Reshaping a nanobody against a TFIIS-type domain-containing protein

A tryptophan on a loop is the landmark of this site on a TFIIS-type domain-containing protein from Halorubraceae. The binder is a 125-residue nanobody. Every structure and binding verdict here is computed, and none has been measured.

Target sequence: MSLSEYTGQTPPGFDTHTRIQRINPHQLWDRRGNTTESCINCQSEIRLSERHLIARLSQSPSGDRVTTRYLCDERCTHEWFEHNG

Starting nanobody: QVQLQESGGGLVQAGGSLRLSCAASGHTSFIDNTGWFRQAPGKEREFVGAIDLIIGITSYADSVKDRFTISRDNAKNTVYLEMNNLKPEDTAVYYCAALEVTIGYGGGYVKVVYWGQGTQVTVSS

Computed backbone of the complex, before any changes:
């Protein structure tokens, strides 16, 4: 399953100006930190020092307003796009 | 591929300051993390600090916390290590490294680390 298939799509529940810029694997290098975020799909706690995906969302046509969302894995990514419509 | 080049090393007296640079070239758009490591003679390479280029978080080894600062210049694809209040114990070859995390053919995580060639820092008493 390719994460690149989501680029350019508007995630469910967002207005049409919001588009996926990219989704890719991410991990903080220093594993001693306790930085956490919630998965936008399942709300599970994600430790950013451990395996996860990061989604960058452009919120303007020019692409200069980018926000970040987090996903546990490819399954959560697929579910996010299929179940939030 | 990614190439990393350190610069800014040299000889400095204890208590002094030095700024190292790590310039990245090649396929850098998938590099989310840059880190600094060092290796003193006869010792294993050790973590110094890192910066996450997407979310902006920095972290440091306890031995350099409050003396070293990592920063970046995205326009130049360059990460810096500013070292203050240097001690003889900081003498080492300093390496920058970049981490790429991707999804492999089997769907698992693949981590690739790219290393620079190293720059010598010598702190005299």
């Amino acid at each position: 399953m390719s994460l690149s298939e989501y680029t350019g799509q508007t995630p469910p529940g967002f207005d049409t100006h919001t588009r996926i810029q990219r989704i890719n694997p991410h991990q903080l290098w220093d594993r001693r930190g306790n930085t956490t975020e919630s998965c936008i799909n399942c709300q599970s706690e994600i430790r950013l020092s451990e395996r996860h995906l990061i989604a960058r969302l452009s919120q303007s046509p020019s692409g200069d307003r980018v926000t970040t969302r987090y996903l546990c894995d490819e399954r959560c990514t697929h579910e996010w796009f299929e179940h939030n419509g | 591929q990614v190439q990393l080049q350190e610069s800014g090393g040299g000889l400095v007296q204890a208590g002094g300051s030095l700024r190292l640079s790590c310039a990245a070239s090649g396929h850098t758009s998938f590099i989310d993390n840059t880190g600094w490591f060092r290796q003193a003679p006869g010792k294993e390479r050790e973590f110094v600090g890192a910066i996450d280029l997407i979310i902006g978080i920095t972290s440091y080894a306890d031995s350099v916390k409050d003396r070293f600062t990592i920063s970046r210049d995205n326009a130049k694809n360059t990460v810096y290590l500013e070292m203050n209040n240097l001690k003889p114990e900081d003498t080492a070859v300093y390496y920058c490294a970049a981490l790429e995390v991707t999804i492999g053919y089997g769907g698992g995580y693949v981590k690739v680390v790219y290393w620079g060639q190293g720059t010598q820092v010598t702190v005299s008493s």

Numbering runs sequentially along each chain, without an antibody scheme, and residues belong to the binder unless marked as the target's. At the outset, framework Phe37 joins residues from the binding loops CDR1 and CDR3 around target Trp29, while CDR2 meets target His26 and Leu28. Each mutant is made from, and compared with, the parent sequence, meaning the best design so far.

1. I'd call tyrosine in place of Phe30, threonine in place of Ser59 and alanine in place of Ile103 a heavy loser for predicted binding. In the parent, Phe30 (CDR1) grazes target Arg22, Ser59 (CDR2) hydrogen-bonds to target Asp30, and Ile103 (CDR3) rests on target Pro25. The mutant cannot be placed reliably. Alanine offers less nonpolar surface, but any of the swaps could be responsible.

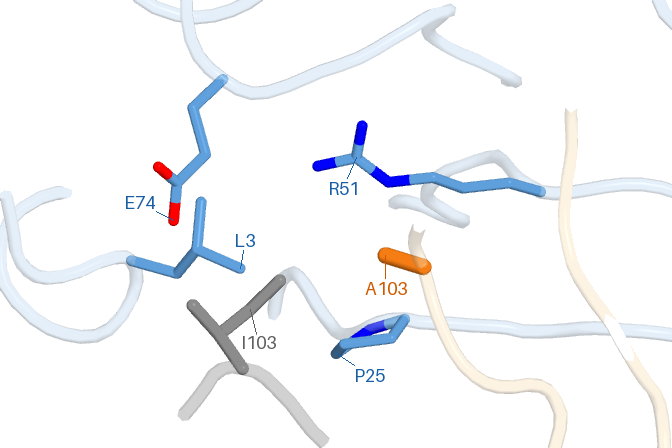
Alanine in place of Ile103, overlaid on the parent's pose near target Leu3 and Pro25, with the old side chain gray, the new one orange and target residues blue. In every panel, a dashed line is a polar contact in that particular model; the text goes by what most predictions agree on, which may be fewer bonds.

2. With leucine in place of Ala97 and isoleucine in place of Tyr109, both in CDR3, the target is predicted to be engaged less well than by the parent sequence. Leu97 still meets target Trp29. Ile109 keeps target Pro25 but gives up tyrosine's contact with target Arg51 and its hydrogen bond to the backbone of target His52. Reduced reach may explain the decline.

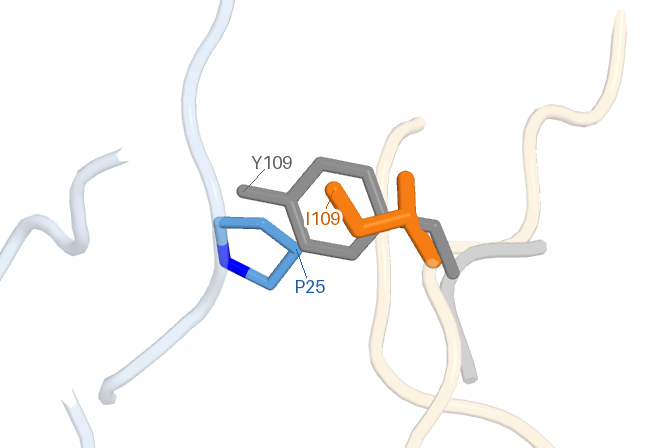
Isoleucine in place of Tyr109 beside target Pro25, with the parent overlaid on the new pose.

3. The modelled interaction between the target and the mutant with histidine in place of Val101 benefits. At this CDR3 position, valine touches only target Pro25, whereas histidine also reaches target His26 and Gln27. The larger, polar ring seems to suit this stretch, even though Asp32 and Ser59 lose polar bonds to the target. His101 is carried forward.

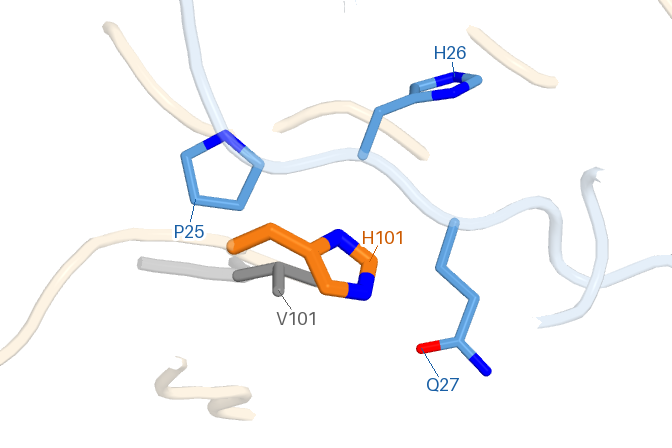
Histidine in place of Val101, with target Pro25, His26 and Gln27.

4. If the binder takes valine in place of Thr34, phenylalanine in place of Ile55 and serine in place of Thr102, binding is expected to weaken sharply. Thr34 (CDR1) and Thr102 (CDR3) only brush the target, while Ile55 (CDR2) leans on target Leu28. Crowding by the phenyl ring is plausible, but no dependable pose emerges to show it.

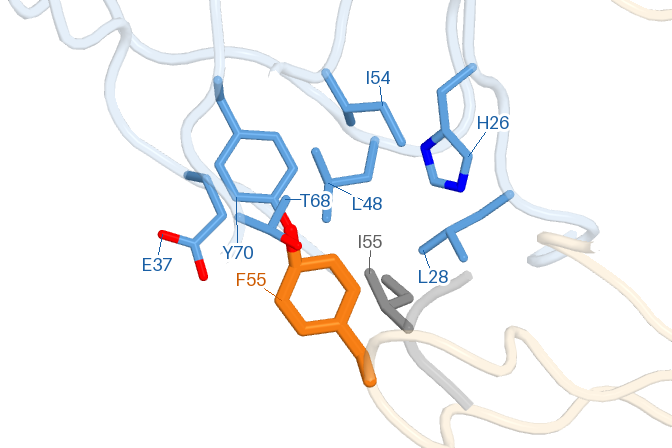
Phenylalanine in place of Ile55, near target Leu28, Leu48 and Tyr70.

5. Given isoleucine in place of Phe30, glutamate in place of Asn33 and phenylalanine in place of His101, predicted affinity decreases. The pose shifts, and position 30 lets go of target Asn24. In CDR1, Asn33 hydrogen-bonds to the target backbone at Gln27 and Trp29; glutamate, whose charged side chain has no hydrogen to donate, keeps only the latter bond. Phe101 retains target Pro25 but loses target His26 and Gln27. These losses cannot be weighed separately.

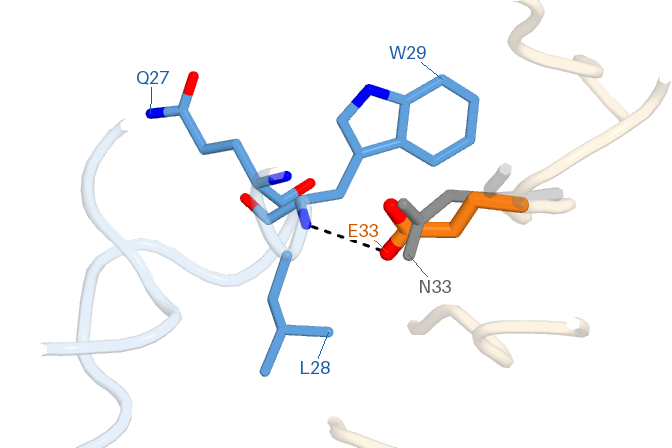
Glutamate in place of Asn33, with target Gln27, Leu28 and Trp29.

6. Predicted affinity class for tyrosine in place of Asn33: severely compromised. No credible pose is found, and a single swap is responsible. Asparagine lies against target Trp29 and bonds to the adjoining backbone, so a bulky, rigid ring probably lacks room.

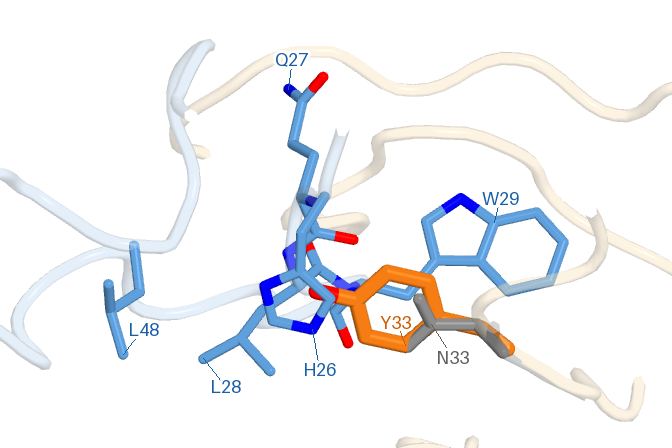
Tyrosine in place of Asn33, overlaid on the parent's pose near target Gln27, Leu28 and Trp29.

7. I'd call aspartate in place of Ser29, arginine in place of Asp52 and valine in place of Ala97 a loser by a wide margin for computed binding. In the parent, the backbone of Ser29 (CDR1) bonds to target Arg22, Asp52 (CDR2) bonds to target His26, and Ala97 touches target Trp29. A long, positive residue at 52 could be disruptive, but the mutant's placement is too uncertain to tell.

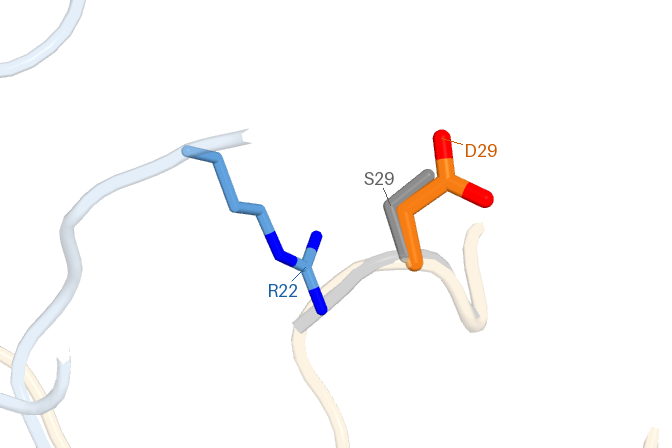
Aspartate in place of Ser29, overlaid on the parent's pose beside target Arg22.

8. With aspartate in place of Ser29 and phenylalanine in place of Ile55, the modelled target is engaged far worse than by the parent sequence. The old contacts with target Arg22 and Leu28 give way to an undetermined pose. Both swaps recur from earlier losers, which makes them suspect, though neither is tested alone.

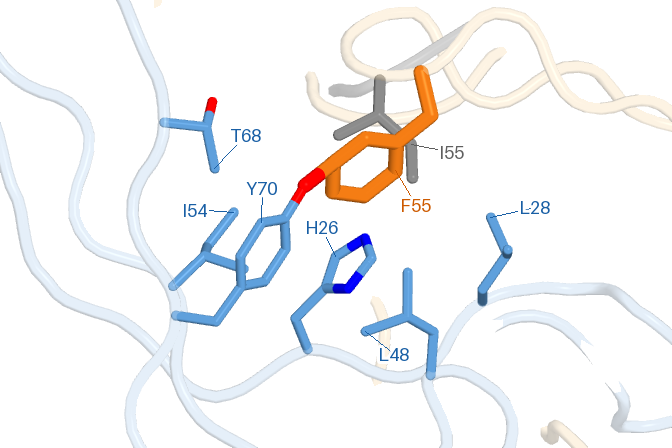
Phenylalanine in place of Ile55, near target His26, Leu28 and Tyr70.

9. With threonine in place of Ile55 and asparagine in place of Tyr109, the predicted interaction suffers. Threonine merely skims target Leu28, Leu48 and their neighbours, where isoleucine sits against target Leu28. Asn109 keeps target Pro25 but loses target Arg51 and a bond to the backbone of target His26. Both replacements may be too small, so the parent stands.

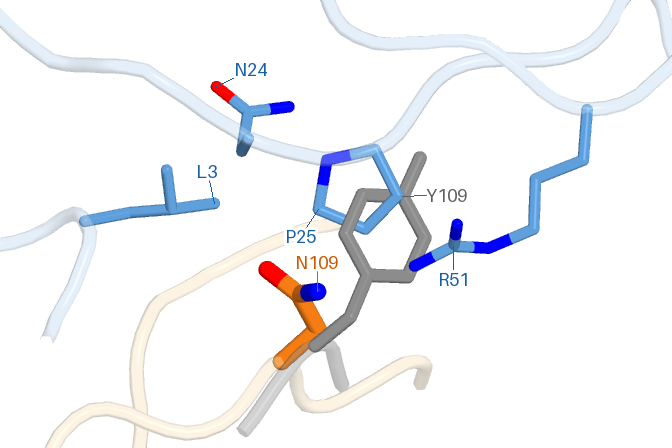
Asparagine in place of Tyr109 near target Pro25 and Arg51, with the parent overlaid on the new pose.

10. If the binder receives glutamine in place of Asn33, lysine in place of Leu99 and tryptophan in place of Ile103, binding is predicted to improve. Gln33 preserves the amide and its backbone bonds while adding contact with target Leu28. Lys99 (CDR3) lies against target Trp29, as leucine does. Ile103 meets target Leu3 and Pro25; tryptophan also covers target Asn24 and Leu53 and bonds to the backbone of target Ile23. Its broad ring looks helpful, although the gain belongs to the set. All three swaps are kept.

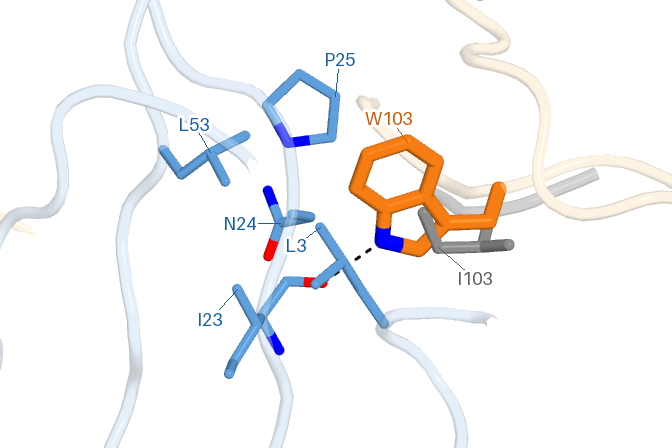
Tryptophan in place of Ile103 among target Leu3, Ile23, Asn24, Pro25 and Leu53, with the parent overlaid on the new pose.

11. In the event of aspartate in place of Gly56 and glutamate in place of Lys111, affinity is expected to increase. Neither position, in CDR2 and CDR3 respectively, touches the target consistently before or after, so contacts do not explain the gain. Added negative charge might complement the target's arginines at a distance. Both swaps join the parent sequence.

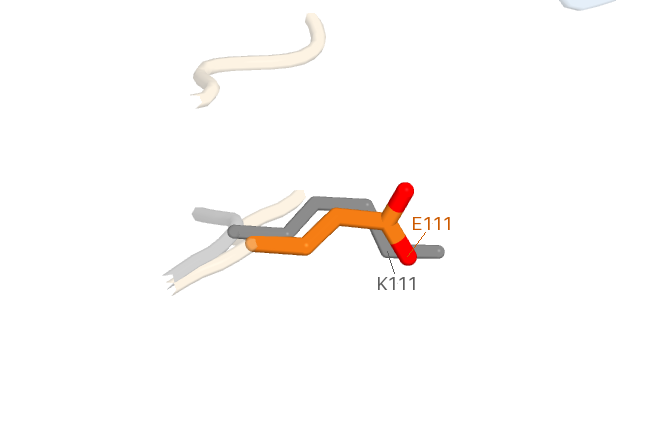
Glutamate in place of Lys111, with no target residue near enough to draw.

12. Predicted affinity class for leucine in place of Gln33, glutamine in place of His101 and proline in place of Val113: essentially unaltered. Leu33 forfeits its hydrogen bonds to the target backbone, and Pro113 (CDR3) leaves target Trp29. Meanwhile, Gln101 trades packing against target Pro25 for bonds to target Asn24 and Gln27, and Asp32 regains a salt bridge with target Arg22. Gains may offset losses, and the parent is retained.

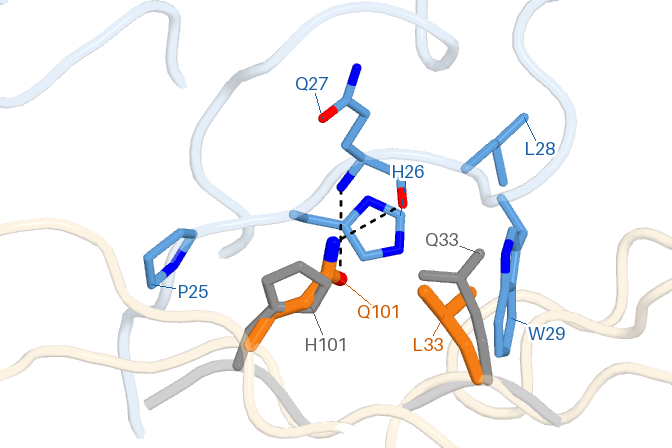
Glutamine in place of His101 and leucine in place of Gln33, along target Pro25 to Trp29.

13. I'd call isoleucine in place of Thr34 neutral for predicted binding. Either side chain only grazes target Trp29, so the extra nonpolar surface apparently goes unused. The swap is not kept.

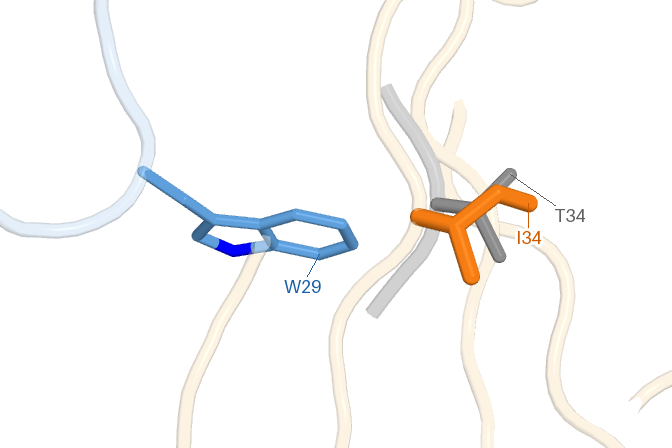
Isoleucine in place of Thr34, beside target Trp29.

14. With arginine in place of Tyr109, the target is predicted to be engaged better than by the parent sequence. Arginine maintains contact with target Pro25 and exchanges packing against target Arg51 for a salt bridge to target Glu74. A long stem with a positive tip probably supplies what isoleucine and asparagine lack here. Arg109 is carried forward.

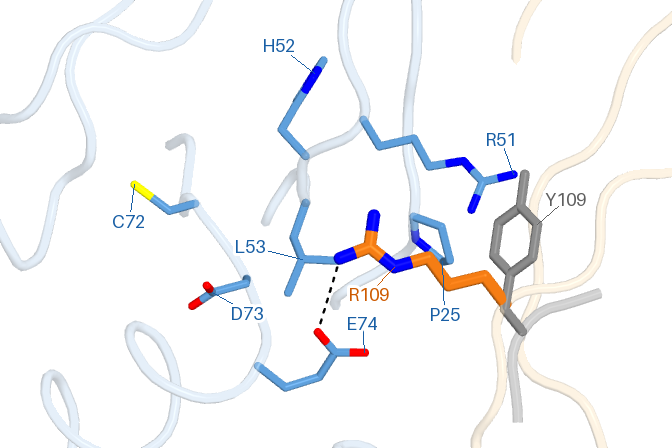
Arginine in place of Tyr109, near target Pro25, Arg51 and Glu74.

15. The computed interaction between the target and the mutant with serine in place of Phe30 suffers greatly. Phenylalanine now lies against target Arg22, while serine makes no lasting contact, and Asp32, Gln33 and binder Ile54 also lose packing. Aromatic rings pair well with arginine, and this one may also steady CDR1.

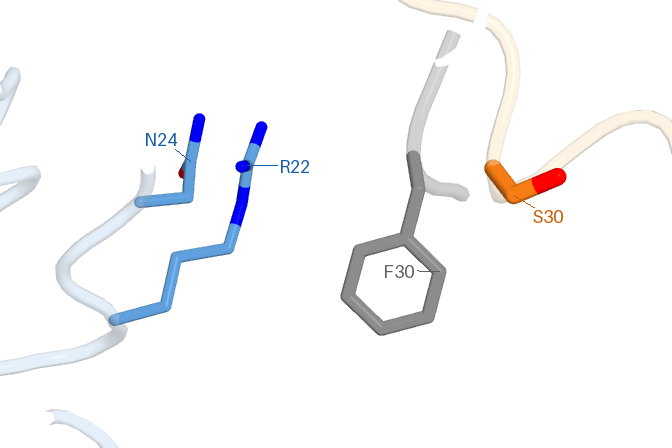
Serine in place of Phe30, with target Arg22 and Asn24.

16. If leucine is introduced in place of Ile57, predicted binding stays about the same. This CDR2 residue goes from brushing target Thr35 to resting on it and on target Leu28. Extra contact evidently need not bring a gain, and Ile57 stays.

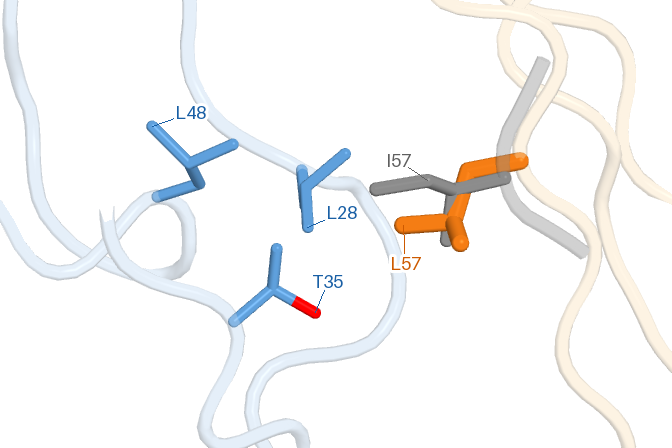
Leucine in place of Ile57, near target Leu28, Thr35 and Leu48.

17. Given leucine in place of binder Ile54, affinity is expected to stay put. In this CDR2 position, both isomers meet the target's own Ile54 and Arg56, suggesting that size and nonpolar character matter more than branching. The parent is unchanged.

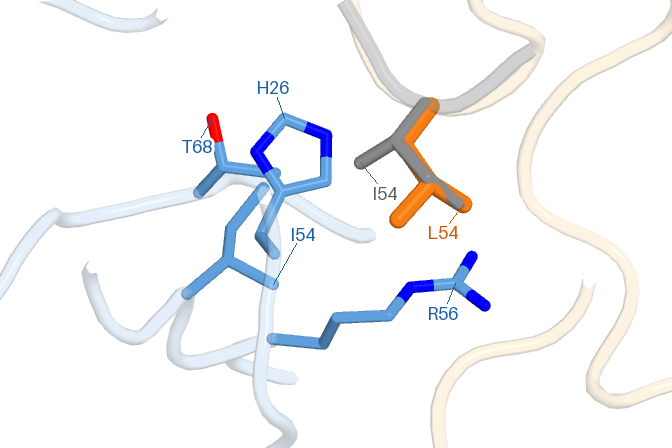
Leucine in place of binder Ile54, with target His26, Ile54, Arg56 and Thr68.

18. Predicted affinity class for valine in place of Trp103: severely compromised. Tryptophan spans target Leu3, Asn24, Pro25, Leu53 and Glu74 and bonds to the backbone of target Ile23. Valine sustains none of this, presumably because it is too short. This lone swap isolates the value of Trp103 to the parent.

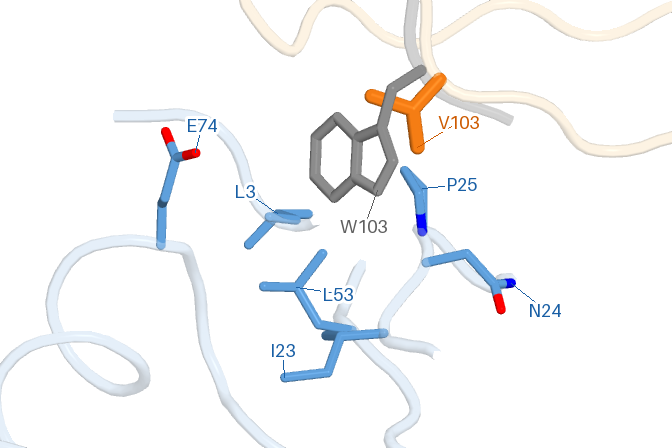
Valine in place of Trp103, near target Leu3, Ile23, Pro25 and Leu53.

19. I'd call asparagine in place of Asp52 and proline in place of binder Ile54 a major loser for modelled binding. Asn52 preserves the bond to target His26 and the contact with target Leu28, but Pro54 scarcely reaches target Ile54 and Arg56. Lost packing or a constrained CDR2 backbone may be the cause, though the missing charge could also matter.

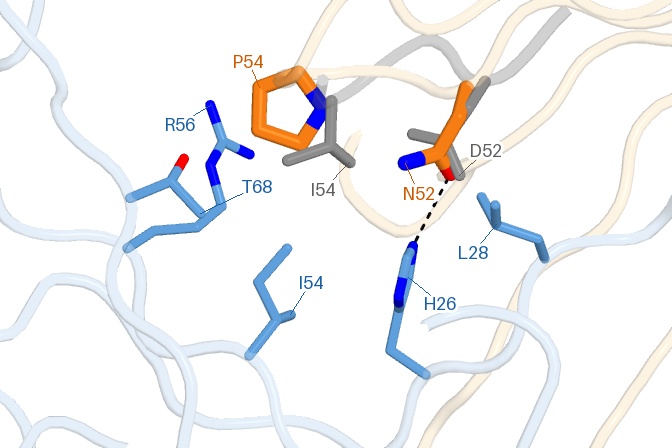
Asparagine in place of Asp52 and proline in place of binder Ile54, near target His26, Leu28, Ile54 and Arg56.

The best design is mutant 14, predicted to bind far better than the start and modelled with a confident interface. It carries Gln33, Asp56, Lys99, His101, Trp103, Arg109 and Glu111.

Final sequence: QVQLQESGGGLVQAGGSLRLSCAASGHTSFIDQTGWFRQAPGKEREFVGAIDLIIDITSYADSVKDRFTISRDNAKNTVYLEMNNLKPEDTAVYYCAAKEHTWGYGGGRVEVVYWGQGTQVTVSS

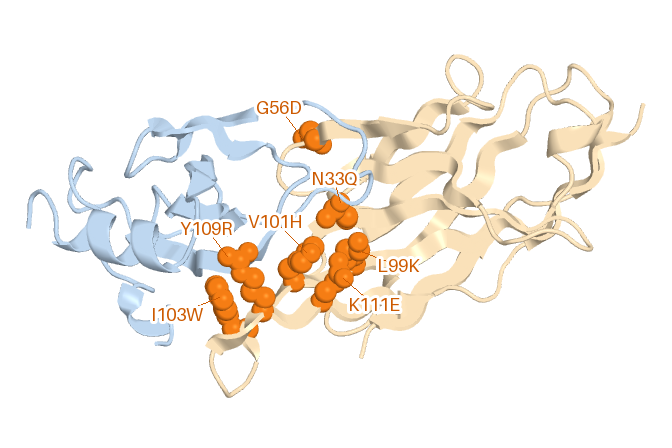
The final complex, with the target pale blue, the binder pale orange and side chains that differ from the start as orange spheres.

The predictions favor a CDR3 that surrounds target Pro25, with histidine at 101, a broad tryptophan at 103 and a long, positive arginine at 109 reaching target Glu74. They also favor phenylalanine at 30 against target Arg22. Single swaps support each of these choices.

On less direct evidence, they favor an amide at 33 beside the target backbone, although leucine is tolerated in one combination. The same goes for aspartate at 52, aliphatic side chains at 54 and 55, and acidic residues at 56 and 111 taken together. Target Trp29 stays enclosed by positions 33, 37, 97, 99 and 113, while the swaps tried alone at 34 and 57 change little. The predictions argue most clearly against small residues at 30 or 103 and tyrosine at 33. More tentatively, they discourage aspartate at 29, arginine at 52, proline at 54, phenylalanine at 55 and shorter side chains at 109.